# Reshaping an antibody against a Massilia DNA breaking-rejoining protein

The binder, an antibody Fv, covers a patch of strands and adjoining loops, rich in arginine and glutamate, on a DNA breaking-rejoining protein from Massilia. All structures and binding effects here are computed and await testing at the bench.

Target: MHATIMIGLAAVTAQAIAQPVAAQEQTKETAIALPGEGRSVSFEGAIRGYGAADYVFRAPAGRALRVELETASKSTYFNIIQDGKDEALFVGSLGGNLFDAALPEQGTYRVKVYQMRNAARKGATAHYELRVR

Starting antibody: VH: EVQLQESGPSLVKPSQTLSLTCSVTGDSITNGKWSWIRKFPGNKLEYMGYIWGEGSAKYHPSLKSRISITRDTSKNQHYLQLSSVTTEDTATYYCANSKGAYWGEGTLVTVSA VL: DIVLTQSPATLSVTPGDSVSLSCRASQSITDYFHWYQQKSHESPRLLIKYADTLESGIPSRFSGSGSGTDFTLSINSVETEDFGMYFCQQSKDRLKTFGGGTKLEIK

Co-folded model of the target and the binder:
């Protein structure tokens, strides 16, 4: 059967609409479209252990982006990663749970919600709300 | 479909603790945030606080010394306790998901000697 | 604390009229702003989220506008089922606050 598929890859179109919301131990990838200028959208979810939630979108250079994470977990953060780059644009464990800046290049970006290693190793579950503007 | 239902006593004496239960069907209370709101006579709404599915709660500062919101994930319920009540706590009490898309029917609690 | 001030307190109209309800925030809340309707003997019902986005199932005669501190709910051609209380709510502070309400009543 397709156990490998279930371990490594979240379906781009699969999201909470048809699925019970549960903490995941795998990285789940969700393709999103950024909201129009000045508008907000939010996403709720849960991650468990070394699992992560990736929100993937395309954006032009200079797009103002605000990303804010609310969570009860003190060990949960997000990074912003541009596909094709070696370094993250934003590292939440260093910068906190708010990013508010213009994007430097046109490209594909991902907001990765994850837990720090100690919490991840213990199999902790973190629920969060991610606001994107 | 997500449904919420409040239950508990409709009459509470001053100085006692008001205790209400919110029963949730159609979703797990471990998902997201869940809220308590009350409506006073005269149509004034007050957001009392919320609880995350893992049990962390936040409370309106005016109620902080008297309020407790807890949950039991095995029963899919969350609870409101408000201590040292007075007649000014007479209100209709609602539970809701924190996005505000789903509300219980509300329960009137009267605080009277 | 973020205070929301709604006006008018009461709005008396005839079915078919178009109306606007106002809500002002004491500080900027960007678009973290929502409108609720509450009819007699019913629970609050979310109408508009994030200032201008209709909740699923809400009739298109309802619309919202505004950003920052000034927000408006518009009802195009009021129907008899629309009479009741309307509340604004901010969620910039996650310990949210509501406005004092506007009563929409039949003239």
């Amino acid at each position: 059967m397709h156990a490998t598929i279930m371990i490594g890859l979240a379906a781009v179109t699969a999201q909470a609409i048809a699925q019970p919301v549960a903490a995941q131990e795998q990285t789940k990838e969700t393709a999103i479209a950024l909201p129009g200028e000045g508008r907000s959208v939010s996403f709720e979810g849960a991650i468990r252990g070394y699992g992560a939630a990736d929100y993937v979108f395309r954006a032009p250079a200079g797009r103002a982006l605000r990303v804010e994470l609310e969570t009860a977990s003190k060990s949960t953060y997000f990074n912003i990663i541009q596909d094709g780059k070696d370094e993250a644009l934003f590292v939440g464990s260093l910068g906190g749970n708010l990013f508010d800046a213009a994007l430097p290049e046109q490209g594909t970006y991902r907001v990765k919600v994850y837990q720090m290693r100690n919490a991840a190793r213990k199999g902790a579950t973190a629920h969060y709300e991610l606001r994107v503007r | 479909e997500v449904q919420l239902q409040e239950s508990g006593p409709s009459l509470v004496k001053p100085s006692q603790t008001l205790s209400l239960t919110c029963s949730v069907t159609g979703d797990s209370i471990t998902n997201g945030k869940w809220s308590w709101i009350r409506k006073f006579p005269g149509n004034k709404l007050e957001y009392m606080g919320y609880i995350w599915g893992e049990g962390s709660a936040k409370y309106h500062p005016s109620l902080k010394s008297r309020i407790s919101i807890t949950r039991d994930t095995s029963k899919n319920q969350h609870y409101l306790q408000l201590s040292s009540v007075t007649t000014e706590d007479t209100a209709t009490y609602y539970c809701a998901n924190s996005k505000g898309a789903y509300w219980g029917e509300g329960t009137l609690v009267t605080v009277s000697a | 604390d973020i205070v929301l001030t709604q006006s008018p307190a009461t709005l008396s109209v005839t079915p078919g009229d178009s109306v606007s309800l106002s809500c002002r925030a004491s500080q900027s809340i960007t678009d973290y702003f929502h409108w609720y309707q509450q009819k007699s003997h019913e629970s609050p019902r979310l109408l508009i989220k994030y200032a201008d986005t209709l909740e699923s199932g809400i009739p298109s005669r309802f619309s919202g506008s505004g950003s920052g501190t000034d927000f408006t709910l518009s009802i195009n051609s009021v129907e008899t089922e629309d009479f009741g209380m309307y509340f604004c709510q901010q969620s910039k502070d996650r310990l949210k606050t509501f406005g004092g309400g506007t009563k929409l009543e039949i003239k």

Antibody residues are marked HC (heavy chain) or LC (light chain) and numbered sequentially along each chain; unmarked residues are the target's. Each mutant is built from and compared with the reference, the best design so far.

## Mutant 1

Problem: How does the mutant with HC W52Y, LC Y32H and LC S91D bind?

Solution: It is predicted to bind more weakly, with no reliable pose. In the reference, HC W52 rests against E70, T71, A72, H127 and Y128, LC Y32 contacts R131 and R133, and the LC S91 backbone hydrogen-bonds to R131. Smaller rings may cover less surface, but no single change can be blamed.

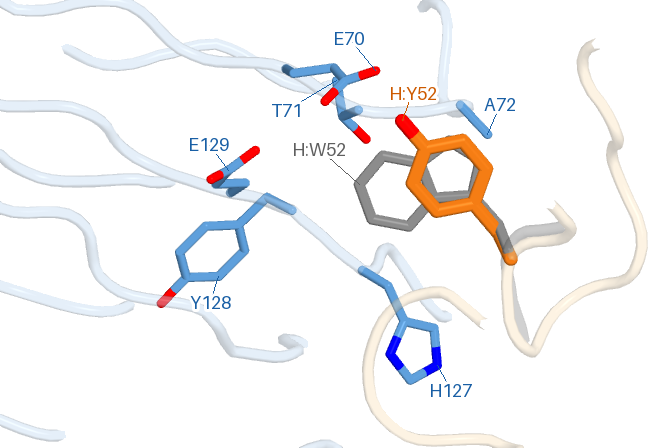
HC W52Y overlaid on the reference pose near E70, A72 and H127, with the old side chain gray, the new one orange and target residues blue. Throughout, dashed lines are the polar contacts of just the one model drawn; a bond that most other predictions lack is treated as absent in the text.

## Mutant 2

Problem: Are LC T30I, LC T53E and LC K92E likely to strengthen binding?

Solution: Yes, the prediction improves, and this becomes the reference. LC I30 trades a hydrogen bond to R133 for packing against G38, R39 and R133. LC E92 gains a salt bridge to R133 and a backbone hydrogen bond to R131, while position LC 53 loses its hydrogen bond to R39. Elsewhere, HC E54 gains hydrogen bonds to H127. Acid plausibly suits these arginines better than lysine, though the credit is shared.

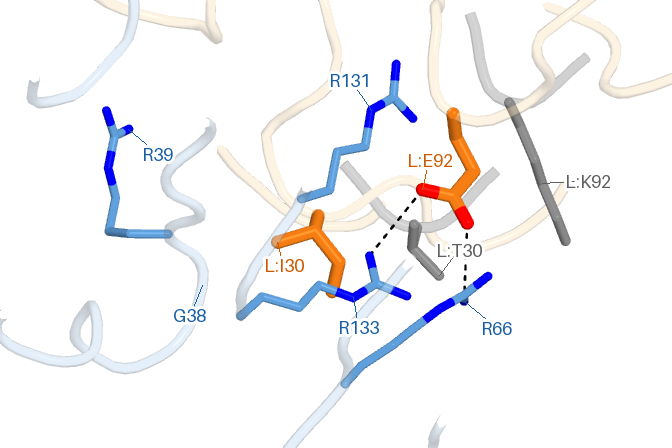
LC T30I and LC K92E with G38, R39, R131 and R133.

## Mutant 3

Problem: Is HC K33H tolerated without loss of affinity?

Solution: No, predicted affinity falls sharply, and the pose is uncertain. HC K33 in CDR-H1 forms salt bridges with E70 and E129. Histidine, shorter and mostly uncharged, probably cannot replace them.

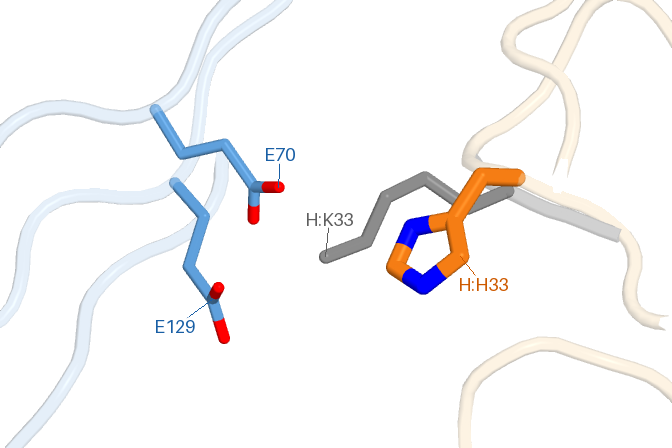
HC K33H overlaid near E70 and E129.

## Mutant 4

Problem: Is the mutant with HC S56A, LC Y32V and LC S91R worse at binding?

Solution: Yes, it is predicted to be far worse, with no dependable pose. HC S56 normally touches A72, and LC Y32 lies against S40 and R131. Losing that ring could hurt, as could placing arginine at LC 91, beside R131.

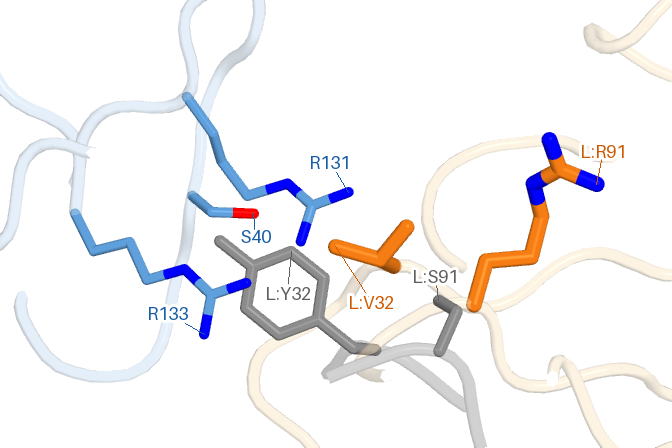
LC Y32V and LC S91R with S40, R131 and R133.

## Mutant 5

Problem: Describe binding after HC N31D, LC Y50N and LC R94Q.

Solution: Modelled binding is much weaker, and the pose is unresolved. HC N31 and LC Y50 only graze the target, whereas LC R94 in CDR-L3 pairs with E68 and E70. Removing its charge is a plausible cause, though not isolated here.

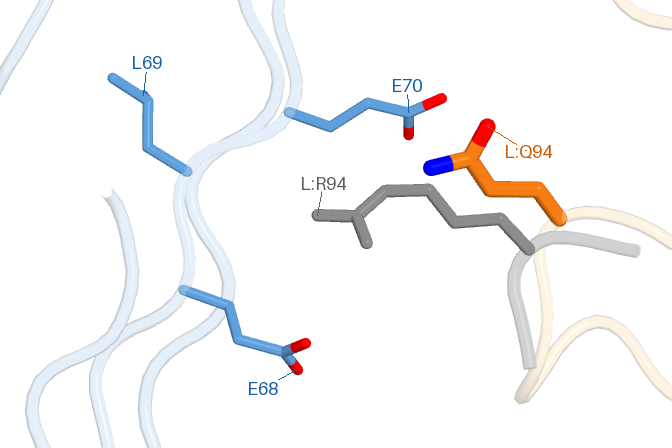
LC R94Q with E68, L69 and E70.

## Mutant 6

Problem: Are HC K33I, LC I30Q and LC S91Q likely to strengthen binding?

Solution: No, they probably weaken it, and no trustworthy pose emerges. Isoleucine cannot keep the HC K33 salt bridges. The other changes may disturb LC I30's packing or LC S91's backbone bond to R131.

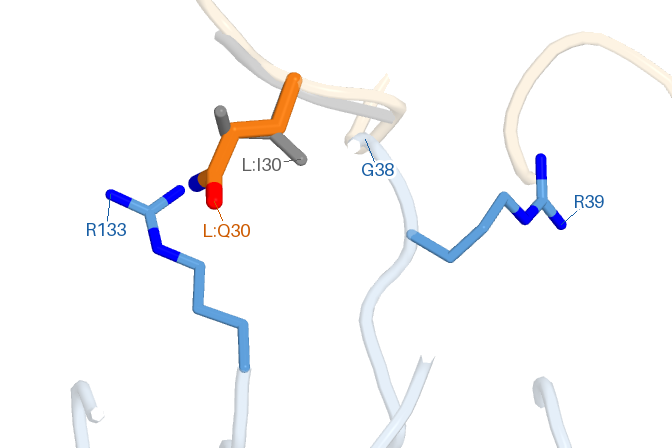
LC I30Q overlaid near G38, R39 and R133.

## Mutant 7

Problem: Are HC E54K and LC Y50A tolerated?

Solution: No, much of the predicted affinity is lost, along with a clear pose. HC E54 lies against A72 and hydrogen-bonds to both backbone and side chain of H127, which lysine is unlikely to mimic. Removing the LC Y50 ring near R39 and S42 may also contribute.

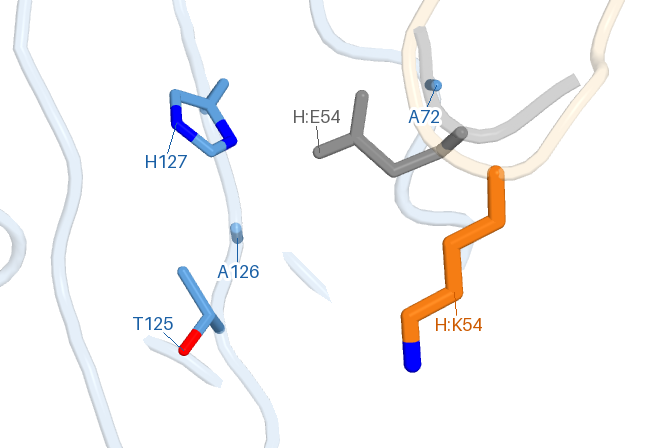
HC E54K overlaid near A72 and H127.

## Mutant 8

Problem: Does LC K49Y make binding worse?

Solution: Yes, far worse in the prediction, with no settled pose. This framework lysine has no lasting contact with the target, so the contacts do not explain the loss.

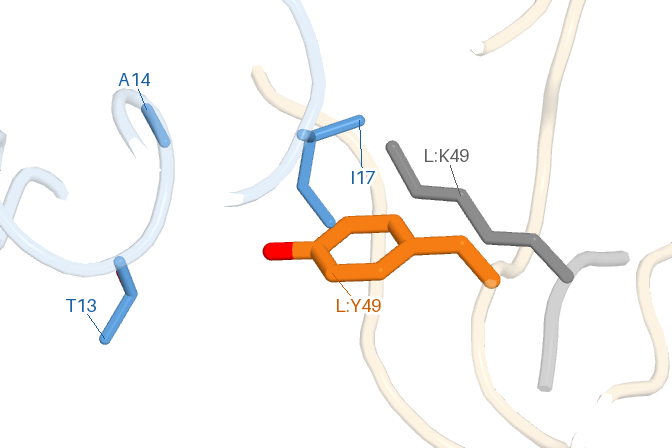
LC K49Y with T13, A14 and I17.

## Mutant 9

Problem: How does the LC Y50L mutant compare with the reference?

Solution: It is expected to bind more weakly. Tyrosine brushes R39 and S42, leucine only R39, and LC D31 loses its salt bridge to R39. The ring may help organize neighbouring contacts.

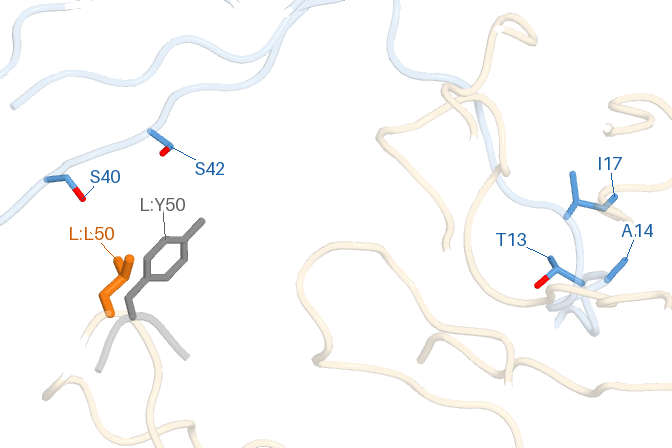
LC Y50L with S40, S42 and I17.

## Mutant 10

Problem: Is LC I29V likely to strengthen binding?

Solution: Yes, likely, and it becomes the reference. Neither side chain steadily touches the target, but LC E53 gains a salt bridge to R39. The smaller valine may act indirectly, by letting CDR-L1 settle differently.

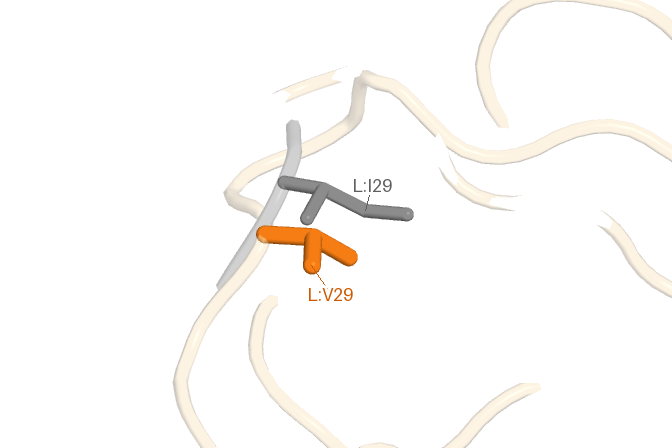
LC I29V, with no target residue close enough to draw.

## Mutant 11

Problem: Is HC K33R tolerated without loss of affinity?

Solution: No, predicted affinity drops. Arginine keeps the salt bridges to E70 and E129 and adds one to E44, so the contacts do not account for the result. Lysine's compact tip may simply fit better.

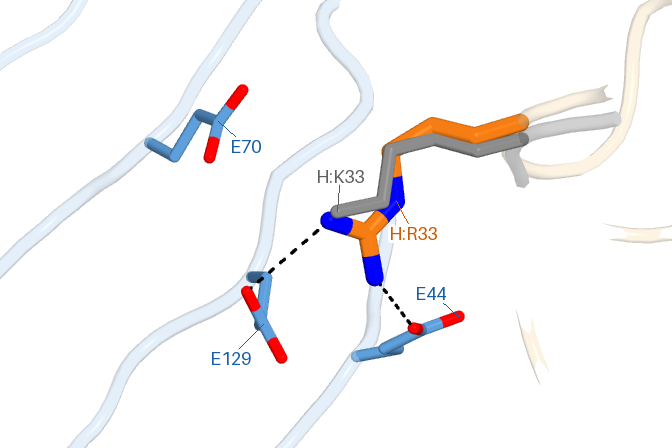
HC K33R with E44, E70 and E129.

## Mutant 12

Problem: Is the mutant with HC S56K and HC A101E worse at binding?

Solution: No, it is predicted to be better and becomes the reference. HC K56 rests against A72 as serine did, and position HC 101 in CDR-H3 makes no steady contact before or after. The contacts reveal neither the reason nor which change matters.

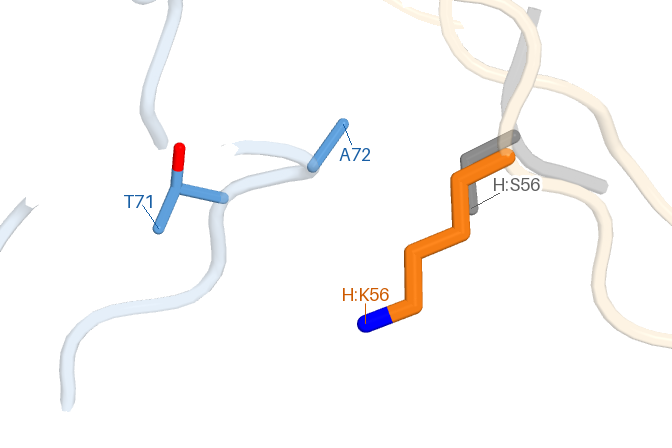
HC S56K with T71 and A72.

## Mutant 13

Problem: Describe how the LC Y32L mutant binds.

Solution: It binds more weakly in the model. Leucine keeps tyrosine's contact with R131 but loses S40, and LC I30 loses G38, although LC E92 regains a salt bridge to R133. A broad aromatic ring probably spans this surface better.

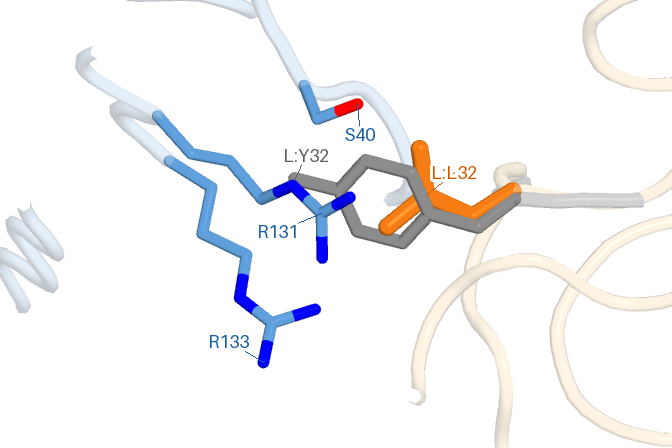
LC Y32L with S40, R131 and R133, the reference overlaid on the mutant's pose.

## Mutant 14

Problem: Are HC W52F, HC E54N and LC E92K likely to strengthen binding?

Solution: No, they probably weaken it greatly, and the pose is uncertain. Together they shrink the ring on the E70–H127 patch, alter a hydrogen-bond partner of H127 and return a positive charge near R131 and R133. Any of these could contribute.

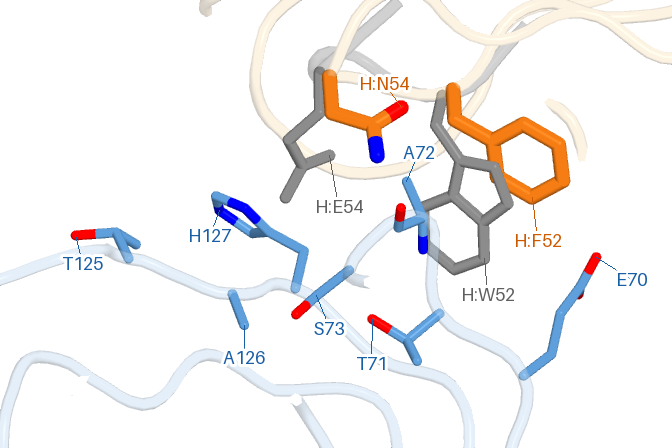
HC W52F and HC E54N overlaid near E70, A72 and H127.

## Mutant 15

Problem: Are HC W52F and LC E92K tolerated with HC E54 intact?

Solution: No, predicted affinity again falls steeply, without a reliable pose. HC E54N is therefore not needed for such a loss. Reduced ring packing and charge repulsion both remain possible causes.

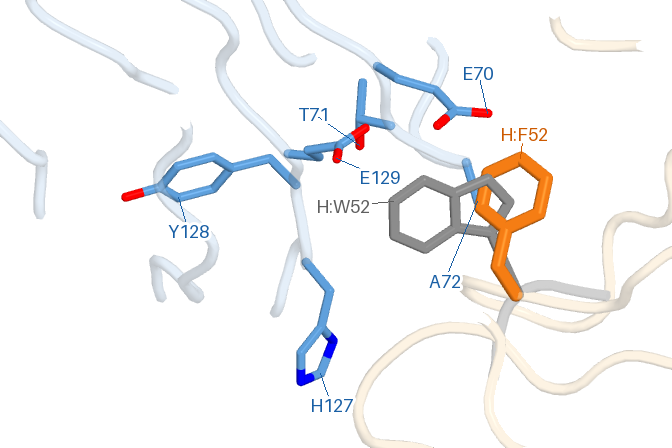
HC W52F overlaid near E70, A72, H127 and Y128.

## Mutant 16

Problem: Do HC W52T, HC E54K and LC Y50I make binding worse?

Solution: Yes, predicted binding is far worse, and no clear pose emerges. Threonine offers little of tryptophan's surface, lysine probably disrupts the bonds to H127, and the ring near R39 is gone. Their effects cannot be separated.

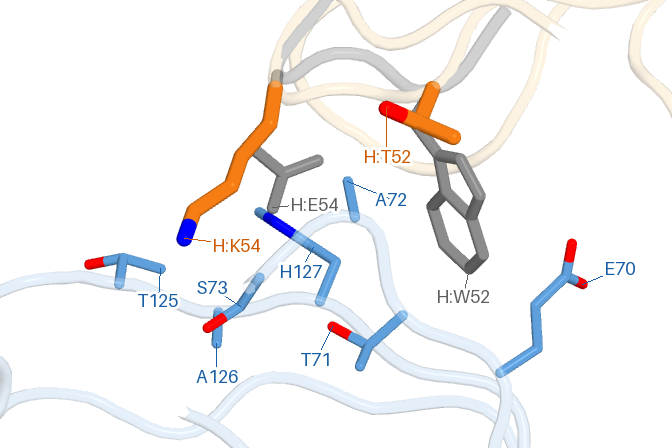
HC W52T and HC E54K overlaid near E70, A72 and H127.

## Mutant 17

Problem: How does the LC I30M mutant bind compared with the reference?

Solution: It is predicted to bind more weakly. Both side chains lie against G38 and R133, while HC K99 gains contact with E44 and LC E92 a salt bridge to R133. The contacts leave the loss unexplained; methionine's flexibility may carry a cost.

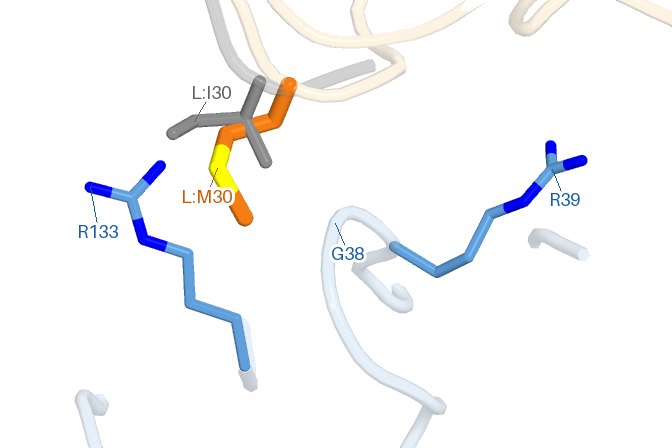
LC I30M with G38, R39 and R133.

## What this target wants from a binder

The best design is mutant 12, predicted to bind far better than the start, with a confidently modelled interface. It carries HC S56K, HC A101E, LC I29V, LC T30I, LC T53E and LC K92E.

Final antibody: VH: EVQLQESGPSLVKPSQTLSLTCSVTGDSITNGKWSWIRKFPGNKLEYMGYIWGEGKAKYHPSLKSRISITRDTSKNQHYLQLSSVTTEDTATYYCANSKGEYWGEGTLVTVSA VL: DIVLTQSPATLSVTPGDSVSLSCRASQSVIDYFHWYQQKSHESPRLLIKYADELESGIPSRFSGSGSGTDFTLSINSVETEDFGMYFCQQSEDRLKTFGGGTKLEIK

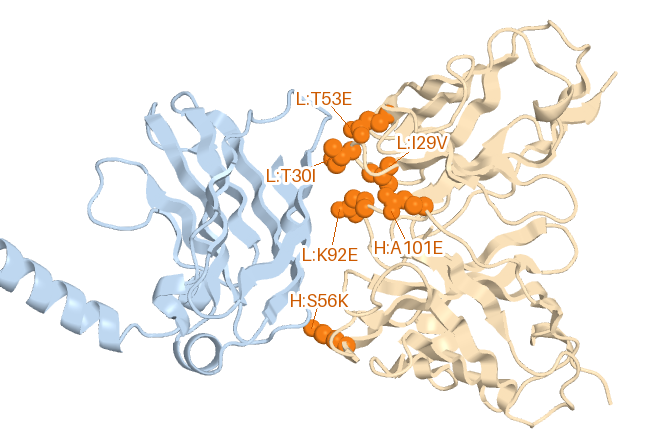
The final complex, with the target pale blue, the antibody pale orange and side chains that differ from the start as orange spheres.

The predictions favor matching charges on both sides of the site. The target's E68, E70 and E129 take lysine at HC 33 and arginine at LC 94. Its arginine-rich side takes acids, with LC D31 and LC D52 pairing with R39 and LC E92 near R131 and R133.

They also favor tryptophan at HC 52 across the E70–H127 patch, glutamate at HC 54 for hydrogen bonds to H127, tyrosine at LC 32 against S40 and R131, and isoleucine at LC 30 against G38 and R133. Support for HC W52, HC E54, LC E92 and LC R94 comes from contacts and combined changes only.

The predictions argue against smaller rings at the main packing sites, positive charge beside the target's arginines, and even conservative swaps at HC K33. Positions with little direct contact matter too: keep LC K49 and LC Y50, and prefer valine at LC 29. Extra contacts alone do not guarantee better predicted binding.